Mutating a minibinder against a Planctomycetales hemerythrin-like protein

The target was a hemerythrin-like domain-containing protein from Planctomycetales, possibly just one domain of it. Its site combined an N-terminal strand with neighbouring helices and a loop. All structures, gains, losses and neutral effects here were computed, not measured.

Target sequence: MAIANTTSTVTVNAAFLKEIKDVNQDLWHIVAELREVTRNPYLVRSRRYQFVGMLEDLRDHLALHFALEEAYGYFDEPLKVDPRLSSRAKFLRSQHRELYLVACDLIDHAMQLHDGHNVRALARRLVAEYADFDTRLRRHEQAENELIQQEWDEDIGVGD

Starting 63-residue binder: PLKFTVPKSELYELLQRIADMVVNEGITEDITITIISDDDGSEDEAKLLVRRTLRMLTLYVKQ

Computed backbone of the complex, before any changes:
């Protein structure tokens, strides 16, 4: 007598998954370039137009990166099944807006470099502000990866 | 479209291969994975497995 099994079917949109990969790669490339420029406030001043353009690219790629995550359902379902995962997912989703607004503020502040007043002090401020954003983005992405891994471990590694 | 049928115990290795196909071989065809489970799965548990599989794939392609 054959034992009946249950089956689940997953359809993977490979083009969408590739877009998630490509946008993620581009985002971290921009982050790495911004880290290089912000190692020295002199570079922020001497490359002021490029620096603003890099921040605009950062904002645009960040928005697309977050939109792809949300469209793929990154934070759905955990909210209803496990209160601990649900709370973490909700917090992480709220950080998408917060990080986007910080990127917008960075652009607004960096545009002041074009005025030519107080550019040395402004450049030092921008280095500090970018470093804070960079740290917050890295922690956010790490926490997202940890949430996904923990959800997987609970589904596969915890006895049903 | 590409189709795979695997027991749940082999799903982890299959996802790594799929991520590699997407990232390194550049496939754009939809992929269908049929997952065979020995245990009694509710409809809700099956839906969660599907969602978790998709999320894990995004983790692999982002590495």
């Amino acid at each position: 007598m054959a034992i009946a099994n249950t089956t689940s079917t997953v359809t993977v949109n490979a083009a969408f998954l590739k877009e998630i990969k490509d946008v993620n790669q581009d985002l971290w490339h921009i982050v790495a370039e911004l880290r290089e420029v912000t190692r020295n406030p002199y570079l922020v001043r001497s490359r002021r137009y490029q620096f603003v353009g890099m921040l605009e690219d950062l904002r645009d790629h960040l928005a697309l990166h977050f939109a792809l995550e949300e469209a793929y359902g990154y934070f759905d379902e955990p909210l209803k099944v496990d209160p601990r995962l649900s709370s973490r997912a909700k917090f992480l989703r709220s950080q998408h807006r917060e990080l986007y607004l910080v990127a917008c503020d960075l652009i607004d502040h960096a545009m002041q470099l074009h005025d030519g007043h107080n550019v040395r002090a402004l450049a030092r401020r921008l280095v500090a502000e970018y470093a804070d954003f960079d740290t917050r983005l890295r922690r956010h992405e790490q926490a997202e990866n940890e949430l996904i891994q923990q959800e997987w471990d609970e589904d596969i590694g915890v006895g049903d | 479209p590409l189709k795979f049928t695997v027991p749940k115990s082999e799903l982890y290795e299959l996802l790594q291969r799929i991520a590699d196909m997407v990232v390194n071989e550049g496939i754009t065809e939809d992929i269908t994975i049929t997952i065979i489970s020995d245990d009694d799965g509710s409809e809700d548990e099956a839906k969660l497995l599907v969602r978790r599989t998709l999320r894990m794939l995004t983790l692999y392609v982002k590495q």

At the start, the binder's second strand paired with target residues Thr6 to Val12, while its two helices covered target side chains including Leu17, Tyr72, Tyr74 and Trp152. Each design was made from, and compared with, the best so far, which I call the working design.

Relative to the starting binder, Glu29Gly was predicted to favor complex formation. This loop glutamate had only grazed target Ala14, whereas glycine formed a backbone hydrogen bond with it. Glycine's flexibility probably let the strand pairing extend, and the mutation was kept.

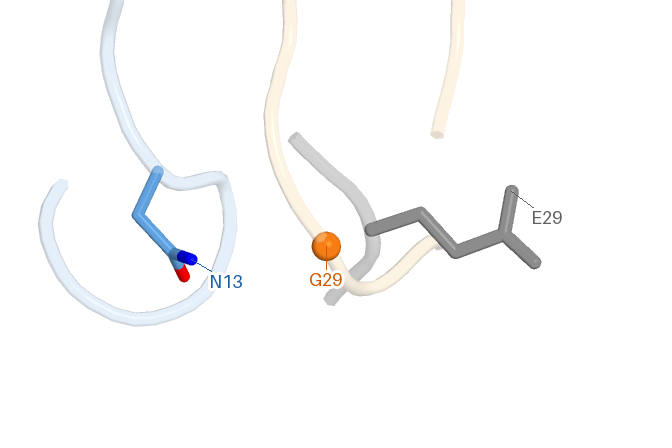
Glu29Gly near target Asn13, with the old side chain in gray, the new residue in orange and the target in blue. Each close-up shows one of several predicted models, with close polar atoms joined by dashes; the description keeps to bonds found in a majority of the models.

With Arg55Lys/Thr58Ile applied, predicted binding was enhanced. In the second helix, lysine kept arginine's contacts, including the salt bridge to target Glu151. Isoleucine traded a hydrogen bond to target Tyr74 for packing against both Tyr72 and Tyr74. A nonpolar group may have suited that aromatic patch, though neither mutation was tested alone. Both were carried forward.

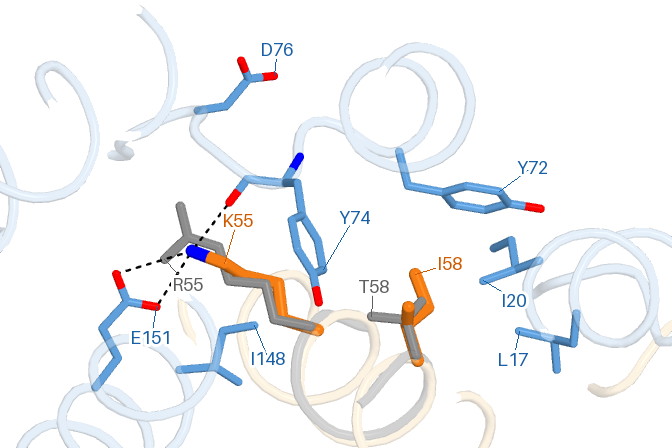
Arg55Lys/Thr58Ile among target Ile20, Tyr72, Tyr74, Ile148 and Glu151.

The computed consequence of Asp30Asn/Thr32Val was preserved binding. On the binder's pairing strand, asparagine retained the hydrogen bond to target Asn13, while valine gave up one to target Thr11. Neither the charge nor the hydroxyl seemed essential, and the working design stayed unchanged.

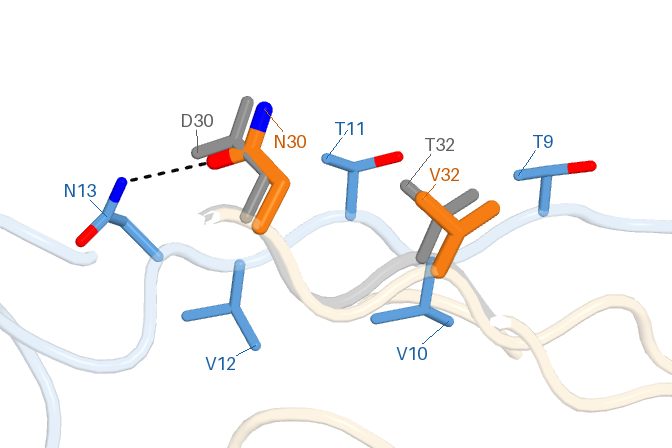
Asp30Asn/Thr32Val opposite target Thr9 to Asn13.

Met21Glu/Asp30Asn appeared detrimental to modelled binding and was dropped. Asparagine again kept aspartate's contacts, and position 21 in the binder's first helix had no lasting target contact either way. Glutamate may have disturbed the binder's own packing, but the direct contacts did not explain the loss.

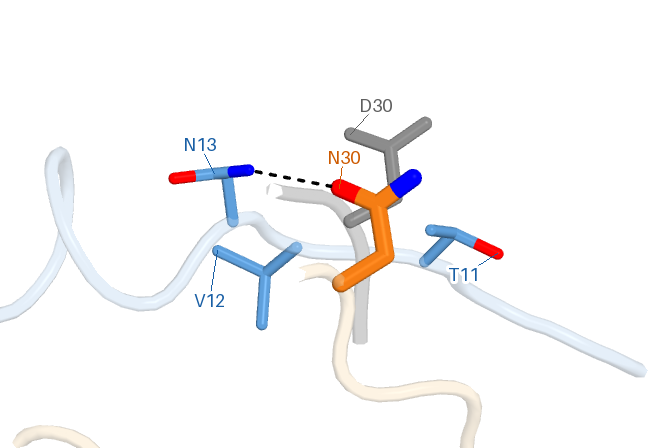
Asp30Asn beside target Thr11, Val12 and Asn13.

The predicted outcome of Lys62Leu was no real change in binding. Near the binder's C-terminus, salt bridges to target Glu69, Glu141 and Glu144 disappeared, and leucine merely brushed target Lys21. The binder shifted and its Thr28 gained a backbone hydrogen bond to target Ala15, perhaps compensating. Lysine stayed.

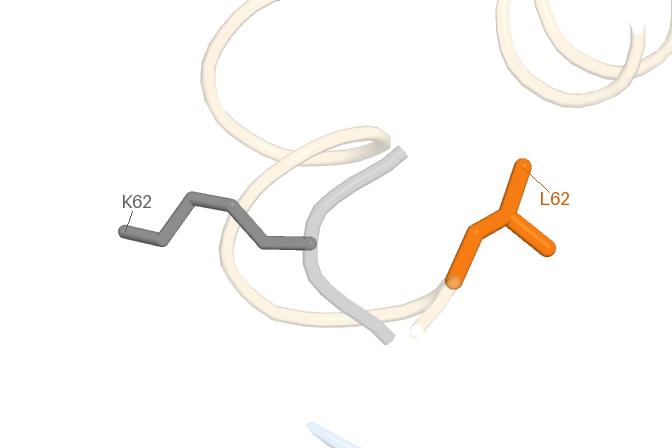
Lys62Leu, with the old binder laid onto the new pose and no target residue near enough to draw.

Compared with the working design, Asp30Asn/Ala46Gln seemed to leave modelled complex formation unaffected. Binder position 30 held its contacts, and the glutamine in the second helix only skimmed target Thr6 to Ser8, adding little over alanine. The pair was not adopted.

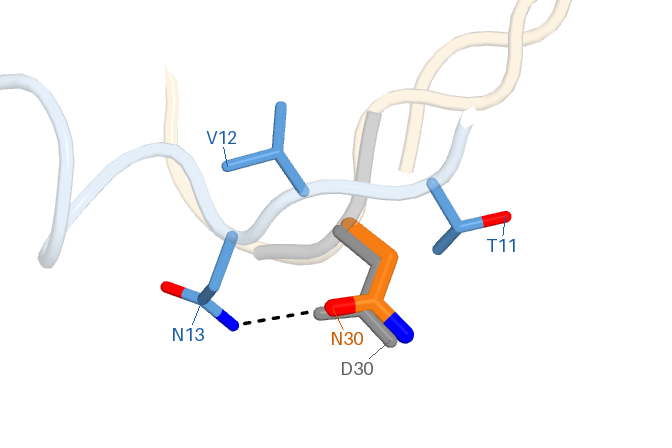
Asp30Asn alongside target Thr11 to Asn13.

With Ile31Asn/Asp44Tyr applied, predicted binding was greatly reduced. Binder Ile31 had paired with target Val12 and packed against Ala14, while binder Asp44 had rested on target Leu79. The variant could not be placed reliably, so its contacts were unknown. Losing a nonpolar strand residue was one possible cause, and both mutations were discarded.

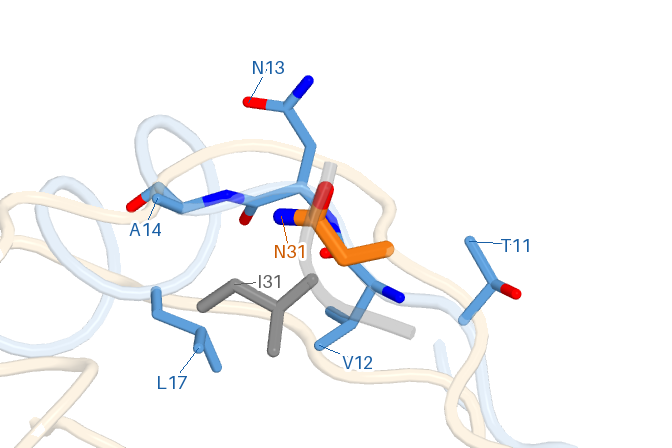
Ile31Asn laid onto the earlier pose, near target Val12, Ala14 and Leu17.

The expected consequence of Leu48Ile was preserved binding. This second-helix residue exchanged packing on target Asp155 for packing on Val81, apparently an even trade between similar side chains. Leucine was retained.

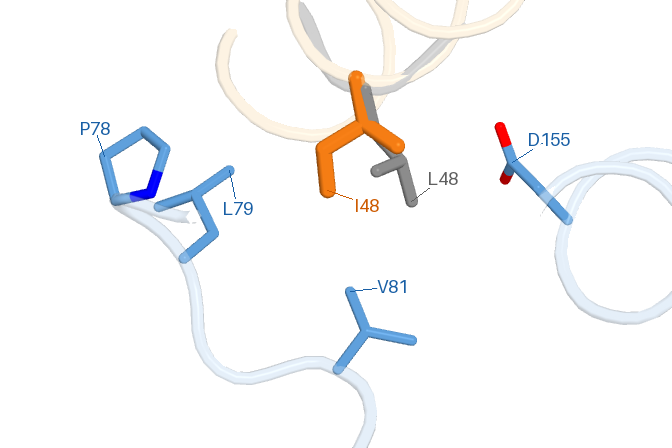
Leu48Ile with target Pro78, Leu79, Val81 and Asp155.

Leu48Glu/Leu54Arg appeared detrimental to predicted binding and was set aside. Glutamate reached target Pro78 and hydrogen-bonded to the Leu79 backbone, but arginine lost leucine's packing against target Val12 and Tyr72. A charge facing that nonpolar patch was a plausible cause, although the pair did not isolate it.

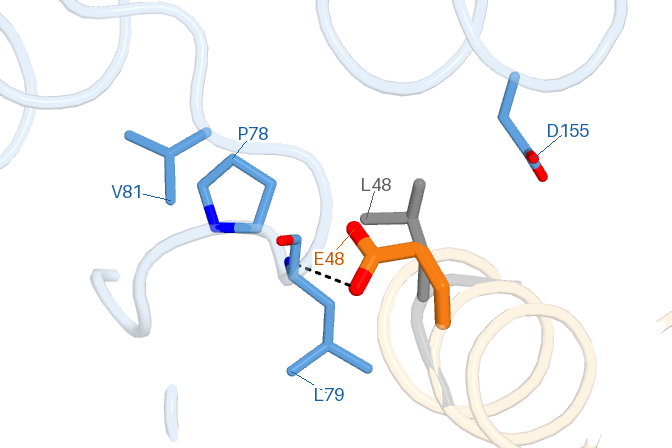
Leu48Glu near target Pro78, Leu79, Val81 and Asp155.

The modelled outcome of Ile35Gly/Arg51Lys was a loss of binding. Glycine kept the backbone hydrogen bond to target Ser8, and lysine packed against target Gly73 and Pro78, on a loop that arginine had scarcely reached. These contacts did not explain the loss, though glycine may have loosened the binder's strand. Neither was kept.

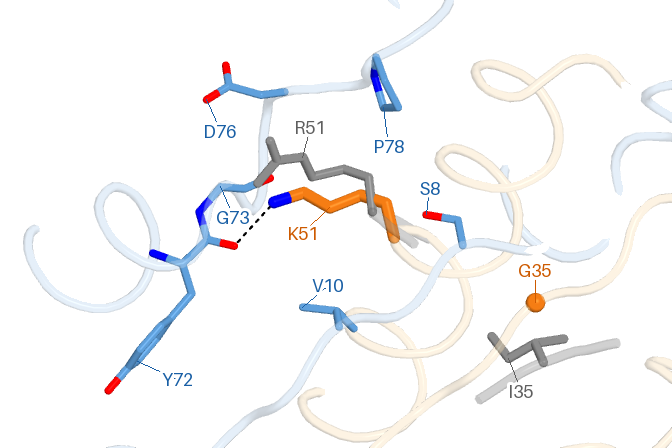
Ile35Gly/Arg51Lys with target Ser8, Gly73, Asp76 and Pro78.

Relative to the working design, Ile31Ala/Val50Asn was predicted to disfavor complex formation. Alanine preserved the pairing with target Val12 but lost the packing on Ala14. Asparagine added hydrogen bonds to target Ser8 and Thr9 while still lying against Val10. Those bonds perhaps could not repay the loss of nonpolar surface, and the pair was dropped.

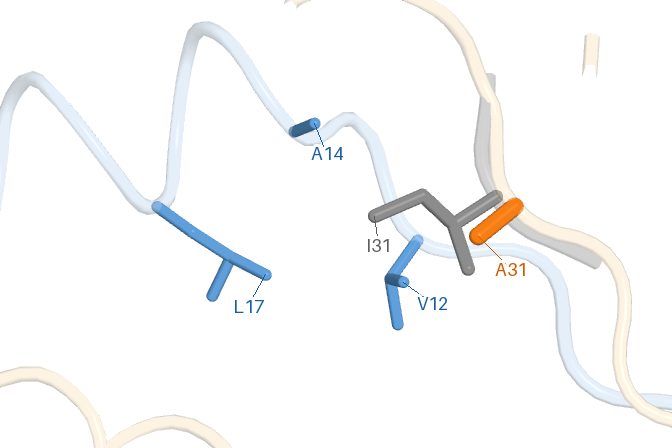
Ile31Ala facing target Val12, Ala14 and Leu17.

With Val50Ile/Met56Arg applied, computed binding was reduced. In the second helix, isoleucine spread across target Ser8 to Val10. Arginine hydrogen-bonded to target Gln149 and stayed on Trp152, but lost methionine's contact with Ile148. Either crowding at the strand or charge on a nonpolar surface could have been responsible, and neither mutation was retained.

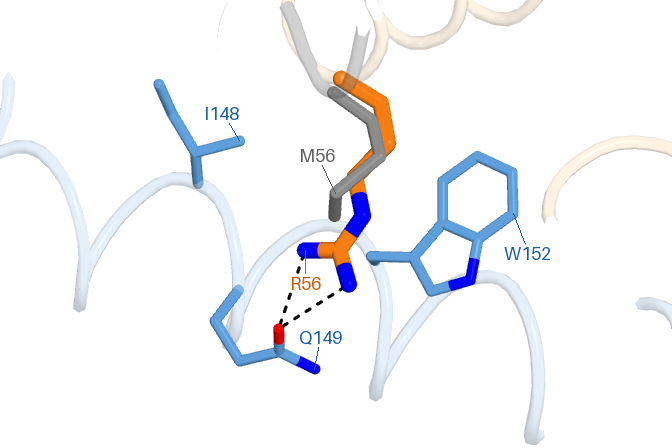
Met56Arg beside target Ile148, Gln149 and Trp152.

The predicted consequence of Ile33Trp/Ile36Gln was much weaker binding. Tryptophan kept the strand pairing and added packing on target Val10 and Val12, while glutamine made no stable contact. Elsewhere, binder Thr53 left target Val10 and binder Leu59 left target Ile148, suggesting that the bulky ring displaced the second helix. The pair was rejected.

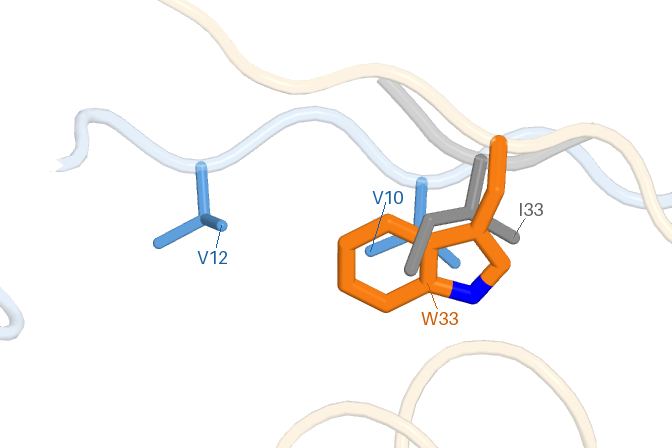
Ile33Trp against target Val10 and Val12.

Pro7Arg/Ala46Gln appeared beneficial to modelled binding. Position 7, in the binder's first strand, had no persistent target contact before or after, while glutamine now packed against target Ser8. The binder shifted, gaining hydrogen bonds from its Thr28 to target Ala15 and from its Thr34 to target Thr9. Ala46Gln had been neutral alongside Asp30Asn, so replacing the proline, or the combination, may have mattered. Both entered the working design.

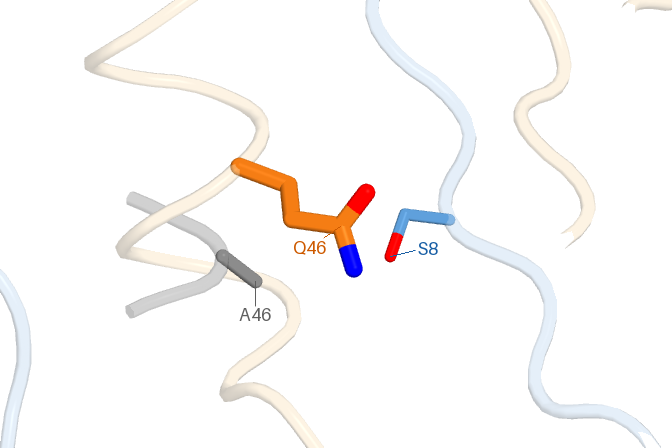
Ala46Gln near target Ser8, with the old binder laid onto the new pose.

The computed outcome of Ile31Gln/Arg51Tyr was a large loss of binding. In the shifted working design, binder Arg51 packed on target Val10, Val12 and Tyr72 and hydrogen-bonded to the Thr11 and Tyr72 backbones. Tyrosine instead lay on target Asp76 and Pro78, glutamine paired with target Ala14 rather than Val12, and the binder sat differently. Two anchors had probably gone at once, and the design was discarded.

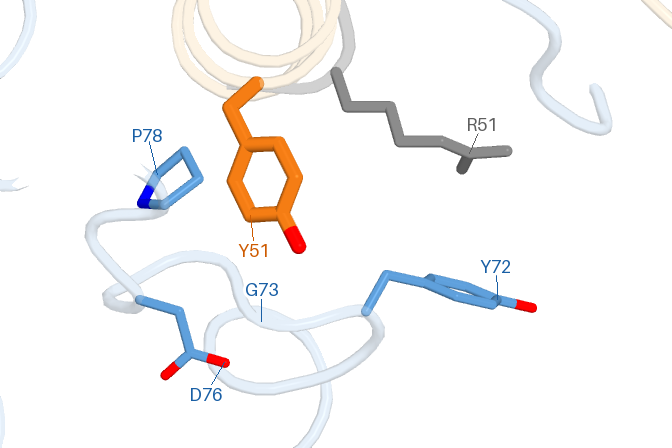
Arg51Tyr with target Tyr72, Gly73, Asp76 and Pro78, the old binder overlaid on the new pose.

Against the working design, Gln46Thr/Ile58Tyr was predicted to disfavor complex formation. Threonine still touched target Ser8. Tyrosine reached target Ile20 and Tyr72 but lost isoleucine's packing and backbone hydrogen bond with Lys21. The binder moved and its loop let go of target Ala15, possibly to accommodate the ring. Neither mutation was kept.

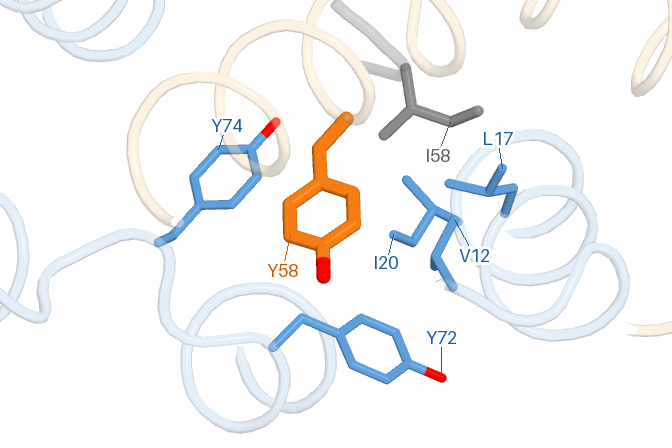
Ile58Tyr among target Leu17, Ile20, Tyr72 and Tyr74, with the old binder laid onto the new pose.

With Leu11Phe/Asp44Glu applied, expected binding fell sharply. Phenylalanine in the first helix packed on target Trp152 as leucine had, while glutamate lost aspartate's contact with target Pro78. The binder shifted and lost hydrogen bonds to target Thr9 and Ala15. The larger side chains may not have fitted the previous arrangement, and both were dropped.

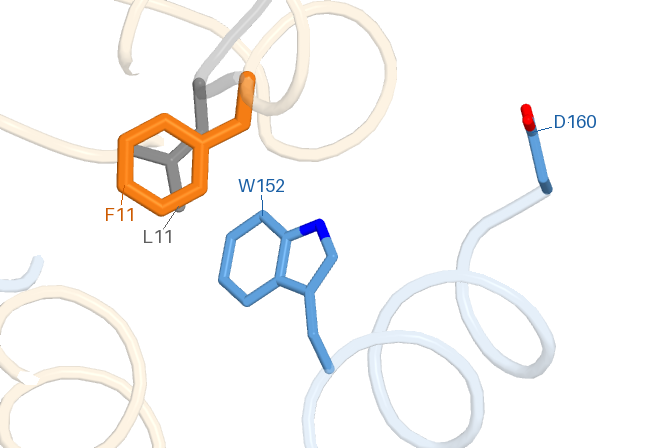
Leu11Phe near target Trp152 and Asp160.

The modelled consequence of Ile31Val/Lys47Arg was weakened binding. Valine kept the backbone bond to target Val12 but no longer packed on Ala14, and arginine lost lysine's contact with target Val10. Again the binder shifted and the bonds to target Thr9 and Ala15 went. Even conservative changes seemed to upset this fit, and they were not adopted.

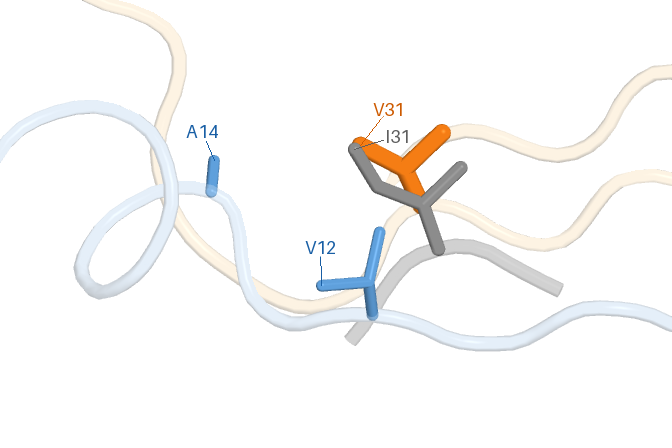
Ile31Val beside target Val12 and Ala14.

Ile58Val appeared inconsequential for predicted binding. Valine reproduced the packing on target Leu17 and Lys21 and the backbone hydrogen bond to Lys21, so the extra carbon seemed dispensable. Isoleucine stayed.

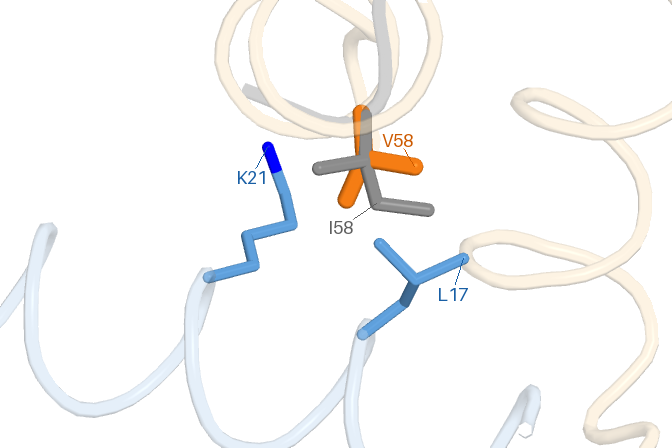
Ile58Val with target Leu17 and Lys21.

The best design overall carried Pro7Arg/Glu29Gly/Ala46Gln/Arg55Lys/Thr58Ile. It was predicted to bind far better than the starting binder, with a confidently modelled interface.

Final sequence: PLKFTVRKSELYELLQRIADMVVNEGITGDITITIISDDDGSEDEQKLLVRRTLKMLILYVKQ

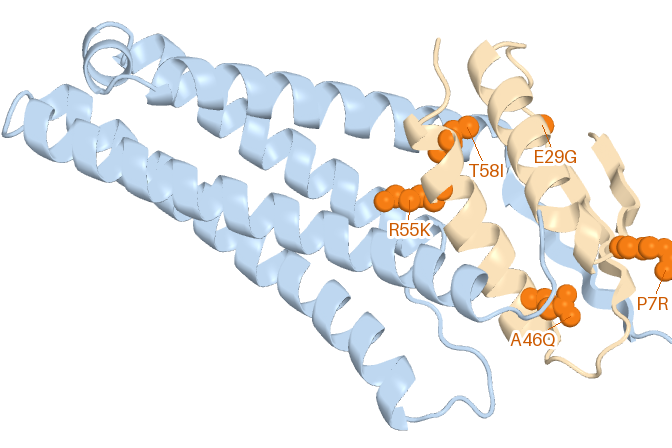
The final complex, with the target in pale blue, the binder in pale orange and side chains that differ from the start as orange spheres.

The predictions favored a binder that paired its backbone along target Thr6 to Ala15, with glycine at binder position 29 leading into the strand and isoleucines at 31, 33 and 35. Every replacement of those isoleucines fared worse, though always alongside another mutation. On the second helix, the favored arrangement had nonpolar residues at 50, 54 and 56 against target Val10, Val12, Leu17 and Ile148, and isoleucine or valine at 58. Binder Gln46 lay against target Ser8, Arg51 bridged the target's strand and Tyr72, and Lys55 met target Glu69 and Glu144. Binder Leu11 and Tyr12 covered target Trp152.

With the caution that paired mutations share their outcomes, the predictions argued against polar or smaller residues at binder position 31, glycine within the pairing strand, arginine at 54 or 56, and aromatic rings at 11, 33, 51 or 58. They favored extended backbone pairing backed by snug nonpolar packing, and an extra side-chain hydrogen bond or salt bridge did not reliably improve on that.